A proline sits in the short loop between two strands of a polymer-forming cytoskeletal protein from Chitinophaga. That loop, the strands around it and a helix near the N-terminus formed the site for an 80-residue minibinder. Every structure and binding change described here came from a computer prediction, and none was measured.

The target: MLPLKDLIKKAFGKDMFLIPGQVSVQGAIESTIPGRIDGNVRGDVRTEGTLVIGKTATIRGNIYATDLEAFGKVYGDVFVSNKAVISNKAYIRGDVTALILEVEQDAVIEGAIRKHPTEADDVIPPPAEEDEVKPAPEEDEEKASSWF

The starting binder: DELDAEFERVVAEVEAEGFEVVDALAYDDPDLAFRMALFRRLRPGPDGDYLLVVLIRNGDEIPVSMSPLKDPVTLTLAPQ

Predicted starting complex, target first:
Amino acid sequence: MLPLKDLIKKAFGKDMFLIPGQVSVQGAIESTIPGRIDGNVRGDVRTEGTLVIGKTATIRGNIYATDLEAFGKVYGDVFVSNKAVISNKAYIRGDVTALILEVEQDAVIEGAIRKHPTEADDVIPPPAEEDEVKPAPEEDEEKASSWF
Amino acid sequence: DELDAEFERVVAEVEAEGFEVVDALAYDDPDLAFRMALFRRLRPGPDGDYLLVVLIRNGDEIPVSMSPLKDPVTLTLAPQ
Repeated sequence: MLPLKDLIKKAFGKDMFLIPGQVSVQGAIESTIPGRIDGNVRGDVRTEGTLVIGKTATIRGNIYATDLEAFGKVYGDVFVSNKAVISNKAYIRGDVTALILEVEQDAVIEGAIRKHPTEADDVIPPPAEEDEVKPAPEEDEEKASSWF
Repeated sequence: DELDAEFERVVAEVEAEGFEVVDALAYDDPDLAFRMALFRRLRPGPDGDYLLVVLIRNGDEIPVSMSPLKDPVTLTLAPQ
């Protein structure tokens, strides 16, 4: 009988979680390994690695990952510490926080896009022509550049 | 069949490591065939452990995915 460690090596040659299509999961998925979801999830999904949300997947909850490739649907907020790729035909209804965000043609995000919290506060360029420094100013980046 | 035999073998191996099956699913379709089980550790510690195991047919191979989980989940199949 193989030890559990050897059984994992036999599987995919690496640790990865998988939720196949046709499976519905209710509850939080919290893991330290990368994963792929092709089924449906009602609950939050958290991993310390790369998460792939397949085109048949629907996630109703928040997502926390290091890297994300989303091909399916997400109803919740997305928190990615590095890079998020929202592939064509993907749909996200919620806010997306990432260090690097790539949105492919025909992808839809219905929510705010935010910089990762560890970056300097430079989401709003300082050279707002009509605003004070901190309130959410309305400004064009072209005018912002010319003032600072 | 081969998928069922491999699943029974994997379940036995995981149970021998001190886990018990708490839920299992099976699905068969020309384009998708898998077996999966949620296991719980028999001797709970302060943080109890769960393991999610999936066997999925890929051509002539049946790769196995094993995933530790912090909390239990409920697994169902989509209705036809």

The first variant changed V to T at position 54, in the binder's third strand. Scored against the starting design, its predicted binding was equivalent. Valine had rested against the target's P20. Threonine, similar in shape, kept that contact and added a hydrogen bond to the backbone of target L18, with no evident benefit. The edit was not kept.

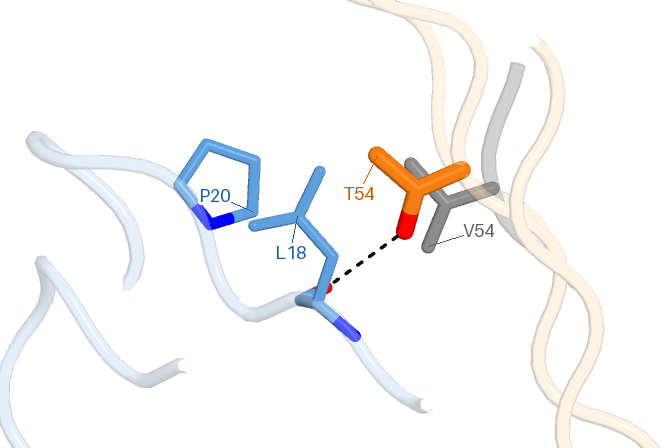
V to T at position 54 beside target L18 and P20, with the old side chain gray, the new one orange and target residues blue. These views use one predicted model apiece and draw its polar contacts as dashes; the text counts only contacts that most of the models share.

With S to W at position 67, in the fourth strand, the modelled association was on par with the best design so far. Tryptophan reached the target's I19 as well as F17, but binder M36 lost touch with target P20, perhaps cancelling the gain.

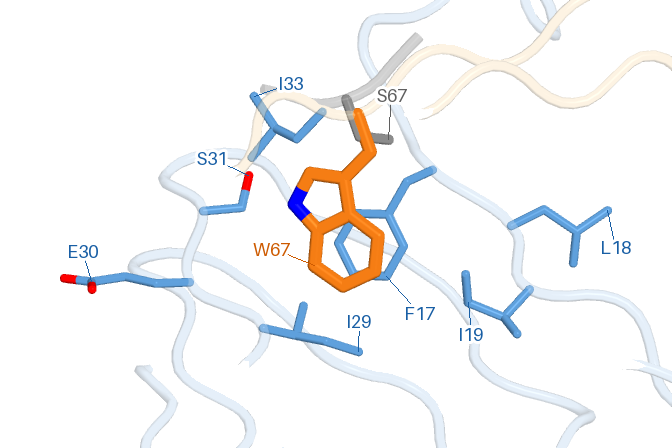
S to W at position 67, with target F17, I19, S31 and I33.

Y to F at position 27, in the first strand, was predicted to bind equally well. Either ring lay against the target's Q22, so the tyrosine hydroxyl appeared dispensable.

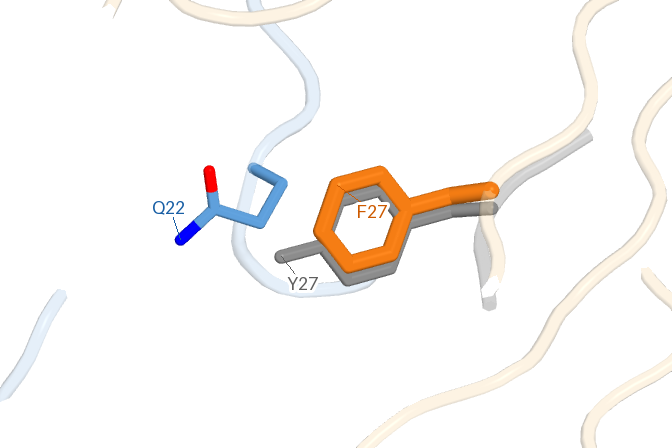
Y to F at position 27, beside target Q22.

The next variant combined A to S at position 12, F to A at position 34 and S to T at position 65. Its predicted binding was far worse, and it could not be placed reliably on the target. Binder F34 had covered the target's P20 and V23, while S65 had touched F12 and hydrogen-bonded to the M16 backbone. A12 had no regular partner. Removing the large ring was a plausible cause, though not tested alone.

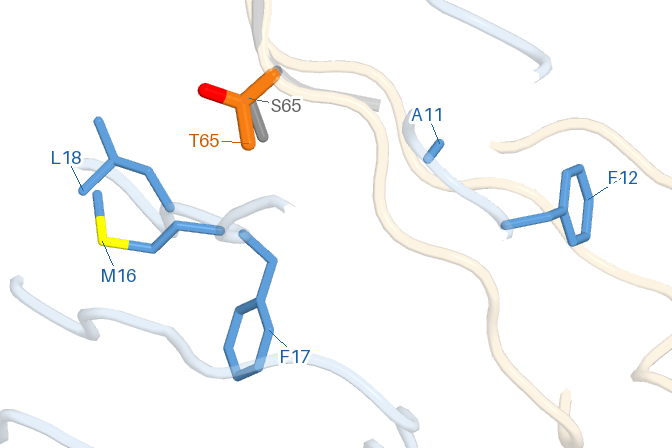
S to T at position 65, near target F12, M16 and L18.

For K to R at position 70, in a binder loop, the computed association matched the best design so far. Both long, positively charged side chains lay against the target's E30, and the swap made no clear difference.

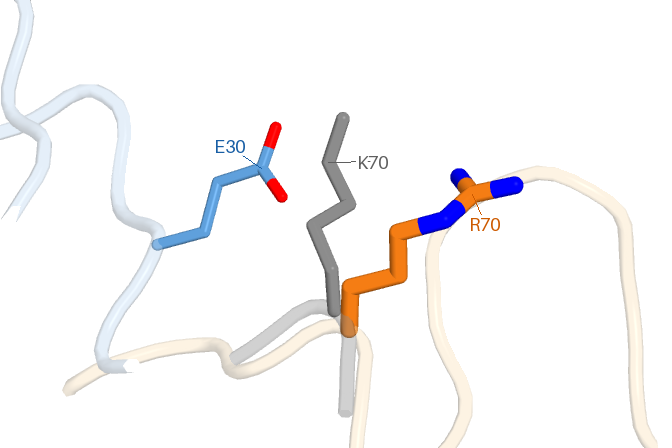
K to R at position 70, beside target E30.

A variant with A to W at position 16, Y to N at position 27 and M to F at position 36 was predicted to bind far worse, with no trustworthy placement. These binder residues had met the target at M1, at Q22, and at P20 and V23, respectively. Added bulk at 16 or 36, or the missing ring at 27, could have been responsible.

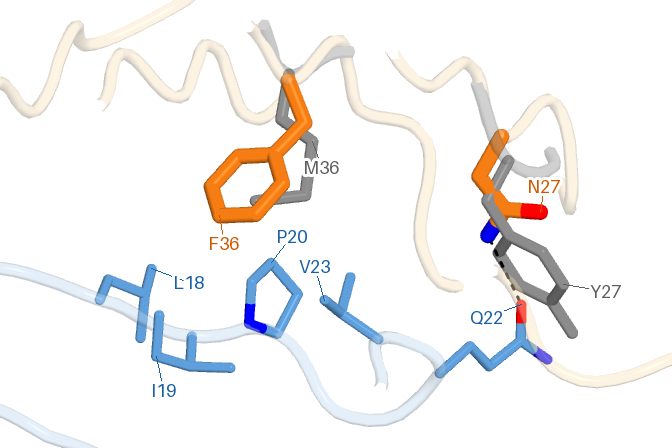
M to F at position 36 and Y to N at position 27, near target P20, Q22 and V23.

L to N at position 75, in the fifth strand, was judged far worse in predicted binding, leaving the complex uncertain. Leucine had nestled against the target's V25, between binder residues that paired backbone to backbone with target S24 and Q26. A polar amide probably could not replace that hydrophobic support.

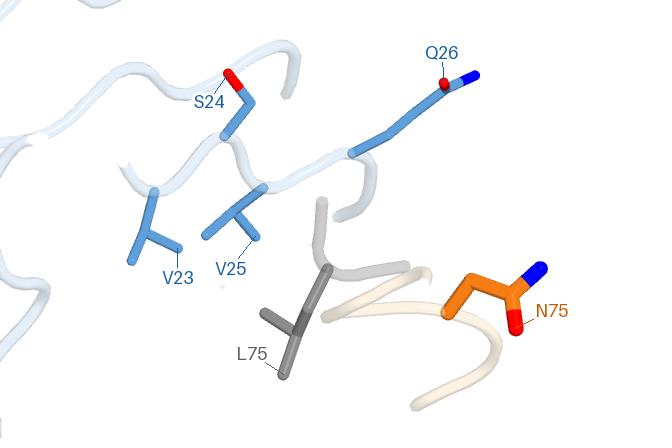
L to N at position 75, laid onto the earlier design's pose beside target V23 through Q26.

With T to S at position 76, the modelled association was level with the best design so far, still the starting binder. This residue hydrogen-bonded to the target's S24 through its backbone, which serine did just as well.

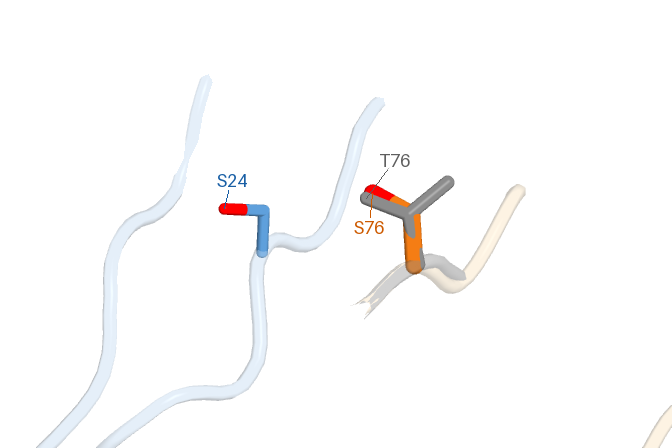
T to S at position 76, beside target S24.

T to E at position 74 together with A to I at position 78 was predicted to bind better. Position 74 kept its backbone bond to the target's Q26. At 78, alanine had met only target Q22, whereas isoleucine kept that backbone pairing and spread across V23, S24 and N40. Binder Q80 also gained a hydrogen bond to target Q22. The wider coverage was the likeliest explanation, although neither edit was isolated. Both were carried forward.

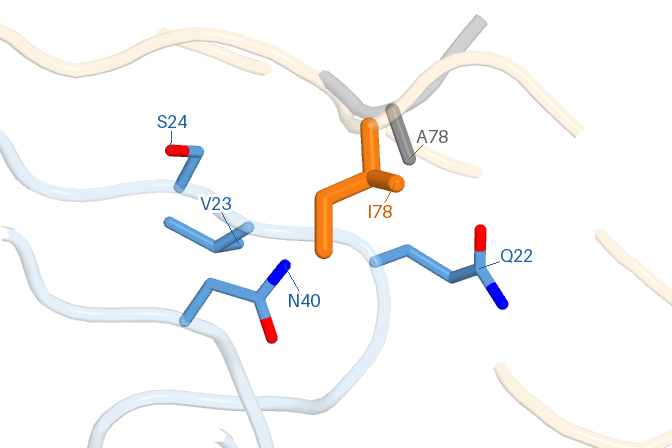
A to I at position 78, among target Q22, V23, S24 and N40.

V to K at position 54 with M to A at position 66 scored worse in predicted binding than this new best. Lysine still lay by the target's L18 and P20, but brought a charge to a nonpolar patch. Methionine had leaned on L7 and I8 around the target's helix, a region alanine only grazed. Despite some new contacts elsewhere, binder L32 left target G21 and Q22, and binder S65 lost its bond to the M16 backbone.

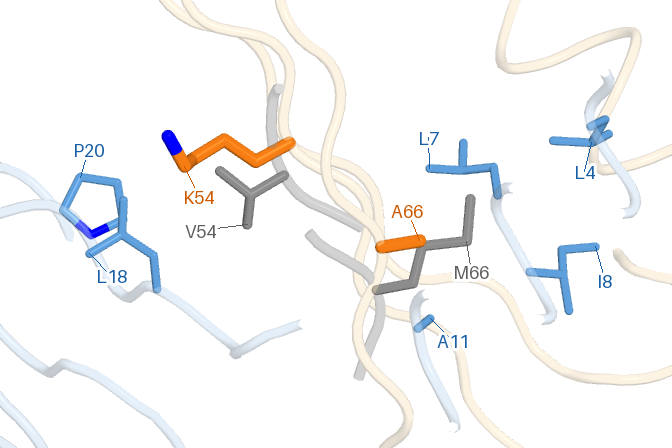
M to A at position 66 and V to K at position 54, with target L7, I8, L18 and P20.

For E to D at position 17 with M to L at position 66, the predicted association was on par with the best design so far. Leucine preserved methionine's hydrophobic contacts with the target's L7 and I8. In the binder's helix, position 17 merely traded target P3 for L4. Neither edit was retained.

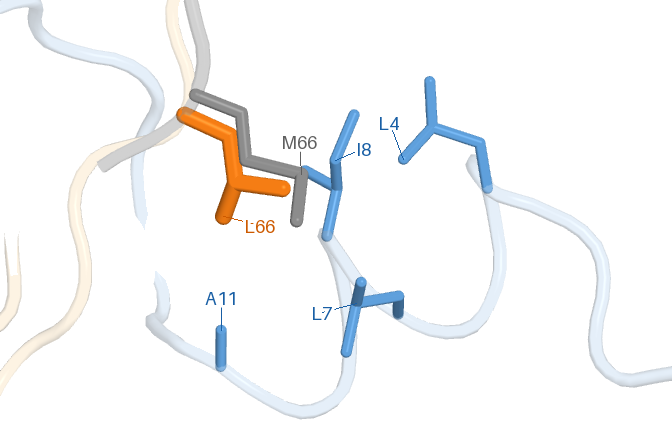
M to L at position 66, near target L4, L7, I8 and A11.

On its own, V to K at position 54 was predicted to bind far worse. Lysine kept the target's P20 but lost L18, and the binder shifted, giving up the contact of its L75 with target V25 and the bond from its S65 to the M16 backbone. Since threonine had been tolerated, length or charge seemed the problem. The contacts did not explain why the earlier pairing with alanine at 66 was milder.

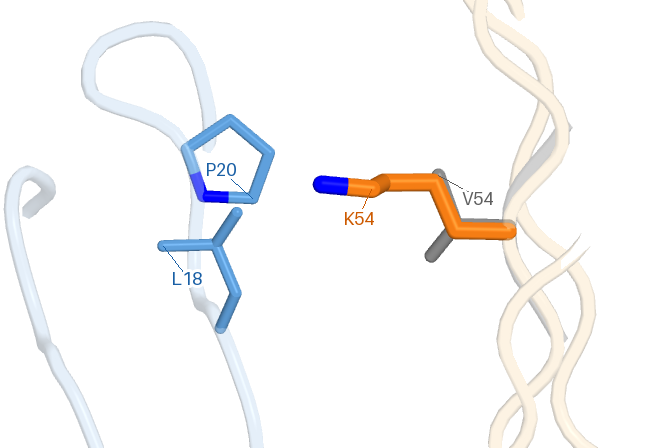
V to K at position 54 near target L18 and P20, with the old binder laid onto the new pose.

Next came L to Y at position 25, S to T at position 67 and K to M at position 70. Computed binding was far worse. Tyrosine lost leucine's hold on the target's V23, methionine only brushed the E30 that lysine had lain against, and threonine stayed on F17. Positions 25 and 70 were thus the more obvious suspects.

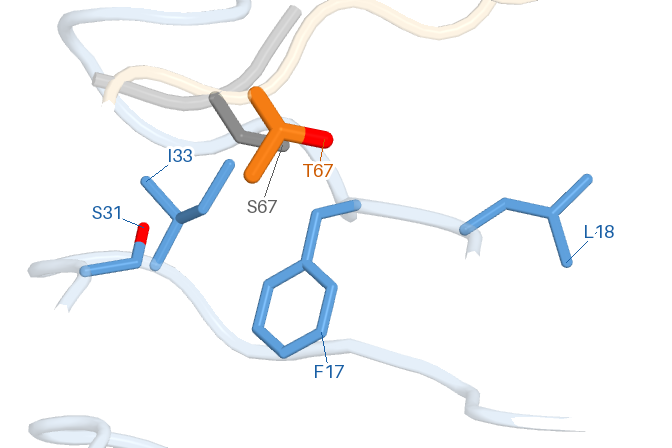
S to T at position 67, near target F17, S31 and I33.

With V to A at position 14, L to F at position 25 and L to I at position 32, the modelled association was strongly disfavored. Position 14 lost a faint contact with the target's L7, and isoleucine at 32 left G21 and scarcely reached Q22. Phenylalanine at 25, like tyrosine, lost target V23, suggesting that rings fitted poorly there, though both came with other edits.

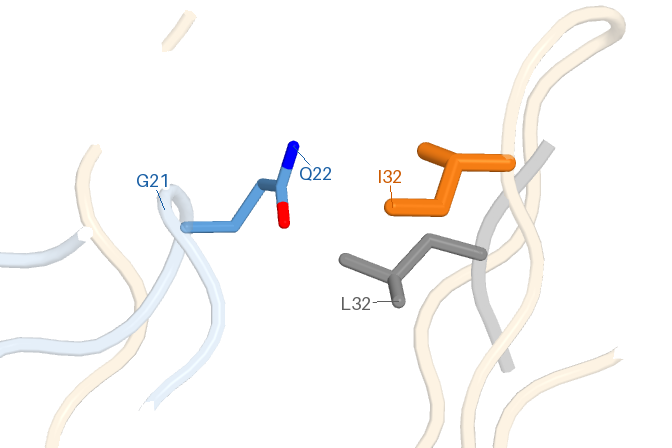
L to I at position 32, beside target G21 and Q22.

L to E at position 75 was predicted to bind far worse than the best design so far, and no dependable arrangement emerged. Like asparagine, glutamate replaced the hydrophobic partner of the target's V25 with a polar group, this time one whose charge would be costly to bury.

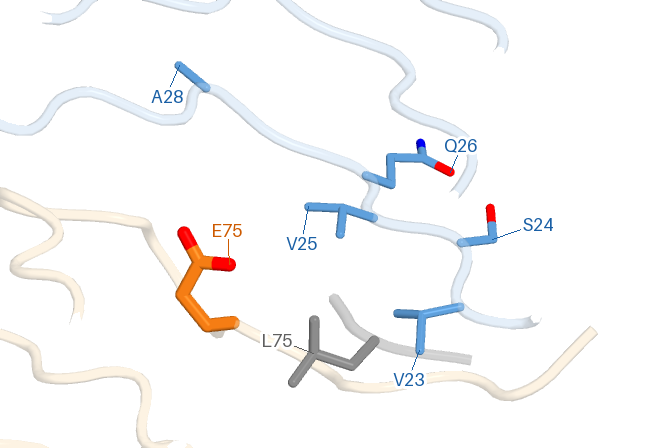
L to E at position 75, laid onto the earlier design's pose near target V23, V25 and A28.

The following variant carried E to W at position 6, E to F at position 13 and F to M at position 34. Its predicted binding was worse. Tryptophan gained the target's L7, while phenylalanine moved from glutamate's L7 contact to L4 and I8. Methionine, however, only skimmed target P20 and V23, and binder L32 and Q80 lost their contacts in that loop. New contacts near the helix apparently could not offset those losses.

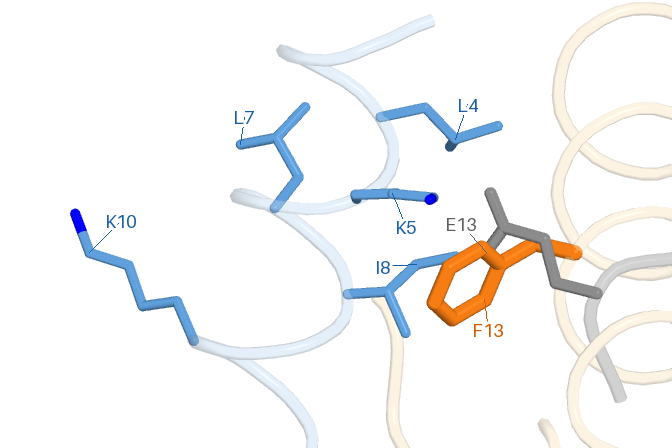
E to F at position 13, near target L4, L7 and I8.

For S to F at position 65, the predicted association was favored over the best design so far. Serine had hydrogen-bonded to the backbone of the target's M16 and L18. Phenylalanine instead lay across K14, M16 and L18, and binder S67 gained a hydrogen bond to target S31 and a contact with I33. Covering nonpolar surface seemed worth more than the serine's bonds, and the edit was kept.

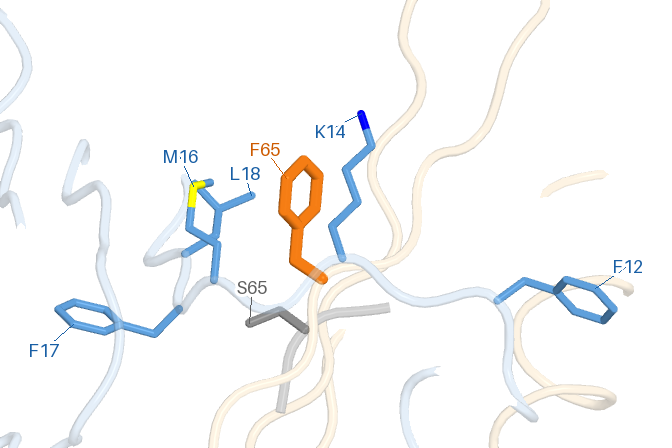
S to F at position 65, among target K14, M16 and L18.

M to S at position 66, D to H at position 71 and T to S at position 76 were together predicted to bind better. Serine at 66 gave up side-chain contacts with the target's I8 and A11 but kept backbone bonds to K14 and M16. Aspartate at 71 had sat near the like-charged target E30, whereas histidine hydrogen-bonded to it. Position 76 stayed paired with target S24. Relief of repulsion was a plausible, unisolated reason for the gain. All three edits were carried forward.

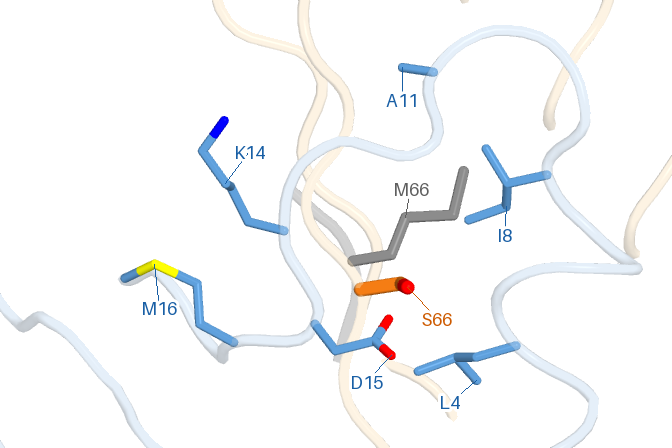
M to S at position 66, near target I8, A11, K14 and M16.

F to T at position 65 with E to T at position 74 was judged worse in predicted binding. Threonine at 65 touched the target's M16 but no longer K14 or L18. Position 74 kept its backbone bond to target Q26, while binder Q80 lost its bond to Q22. The result fitted the ring's earlier benefit, though position 74 may have contributed.

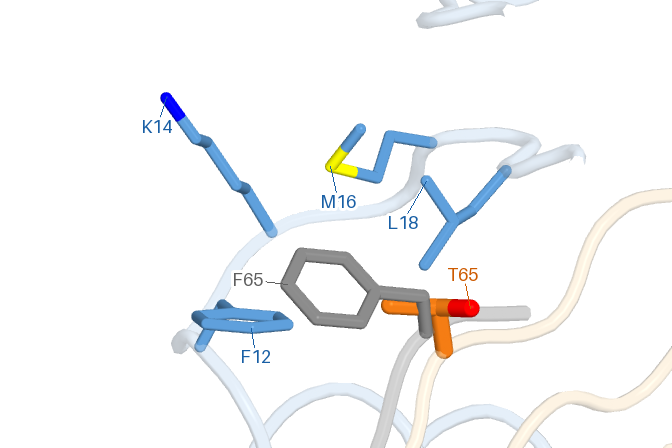
F to T at position 65, near target K14, M16 and L18.

The best design overall therefore carried F65, S66, H71, E74, S76 and I78. Its predicted binding was far better than the starting design's, and its interface was modelled with confidence.

The final binder: DELDAEFERVVAEVEAEGFEVVDALAYDDPDLAFRMALFRRLRPGPDGDYLLVVLIRNGDEIPVFSSPLKHPVELSLIPQ

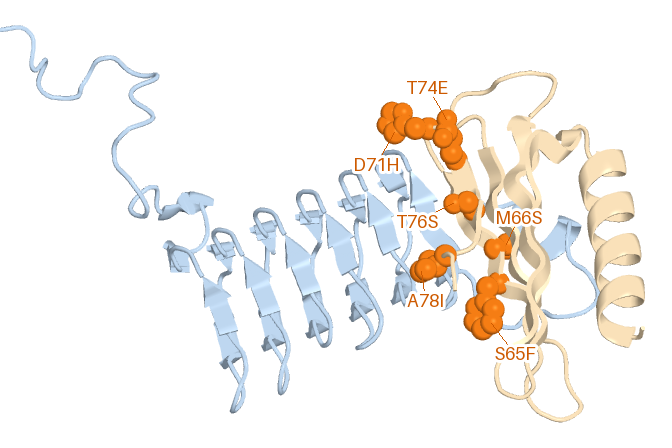
The final complex, with the target pale blue, the binder pale orange and the side chains that differ from the start as orange spheres.

For this target, the predictions favored backbone pairing supported by well-fitted hydrophobic side chains. Binder positions 74, 76 and 78 paired with target Q26, S24 and Q22, and position 66 with K14 and M16. Side chains at 66 and 76 had some latitude. The clearest preferences were leucine at 75 against target V25, a compact uncharged residue at 54 near L18 and P20, and phenylalanine at 65 across K14, M16 and L18.

Combined edits gave weaker support to isoleucine at 78, to keeping L25, L32, F34 and M36 around the target's P20 to V23 stretch, and to a hydrogen-bonding partner for target E30, such as histidine, at 71. The predictions argued against polar residues at 75 and lysine at 54 and, more tentatively, against rings at 25, a smaller residue at 34 and a negative charge next to target E30.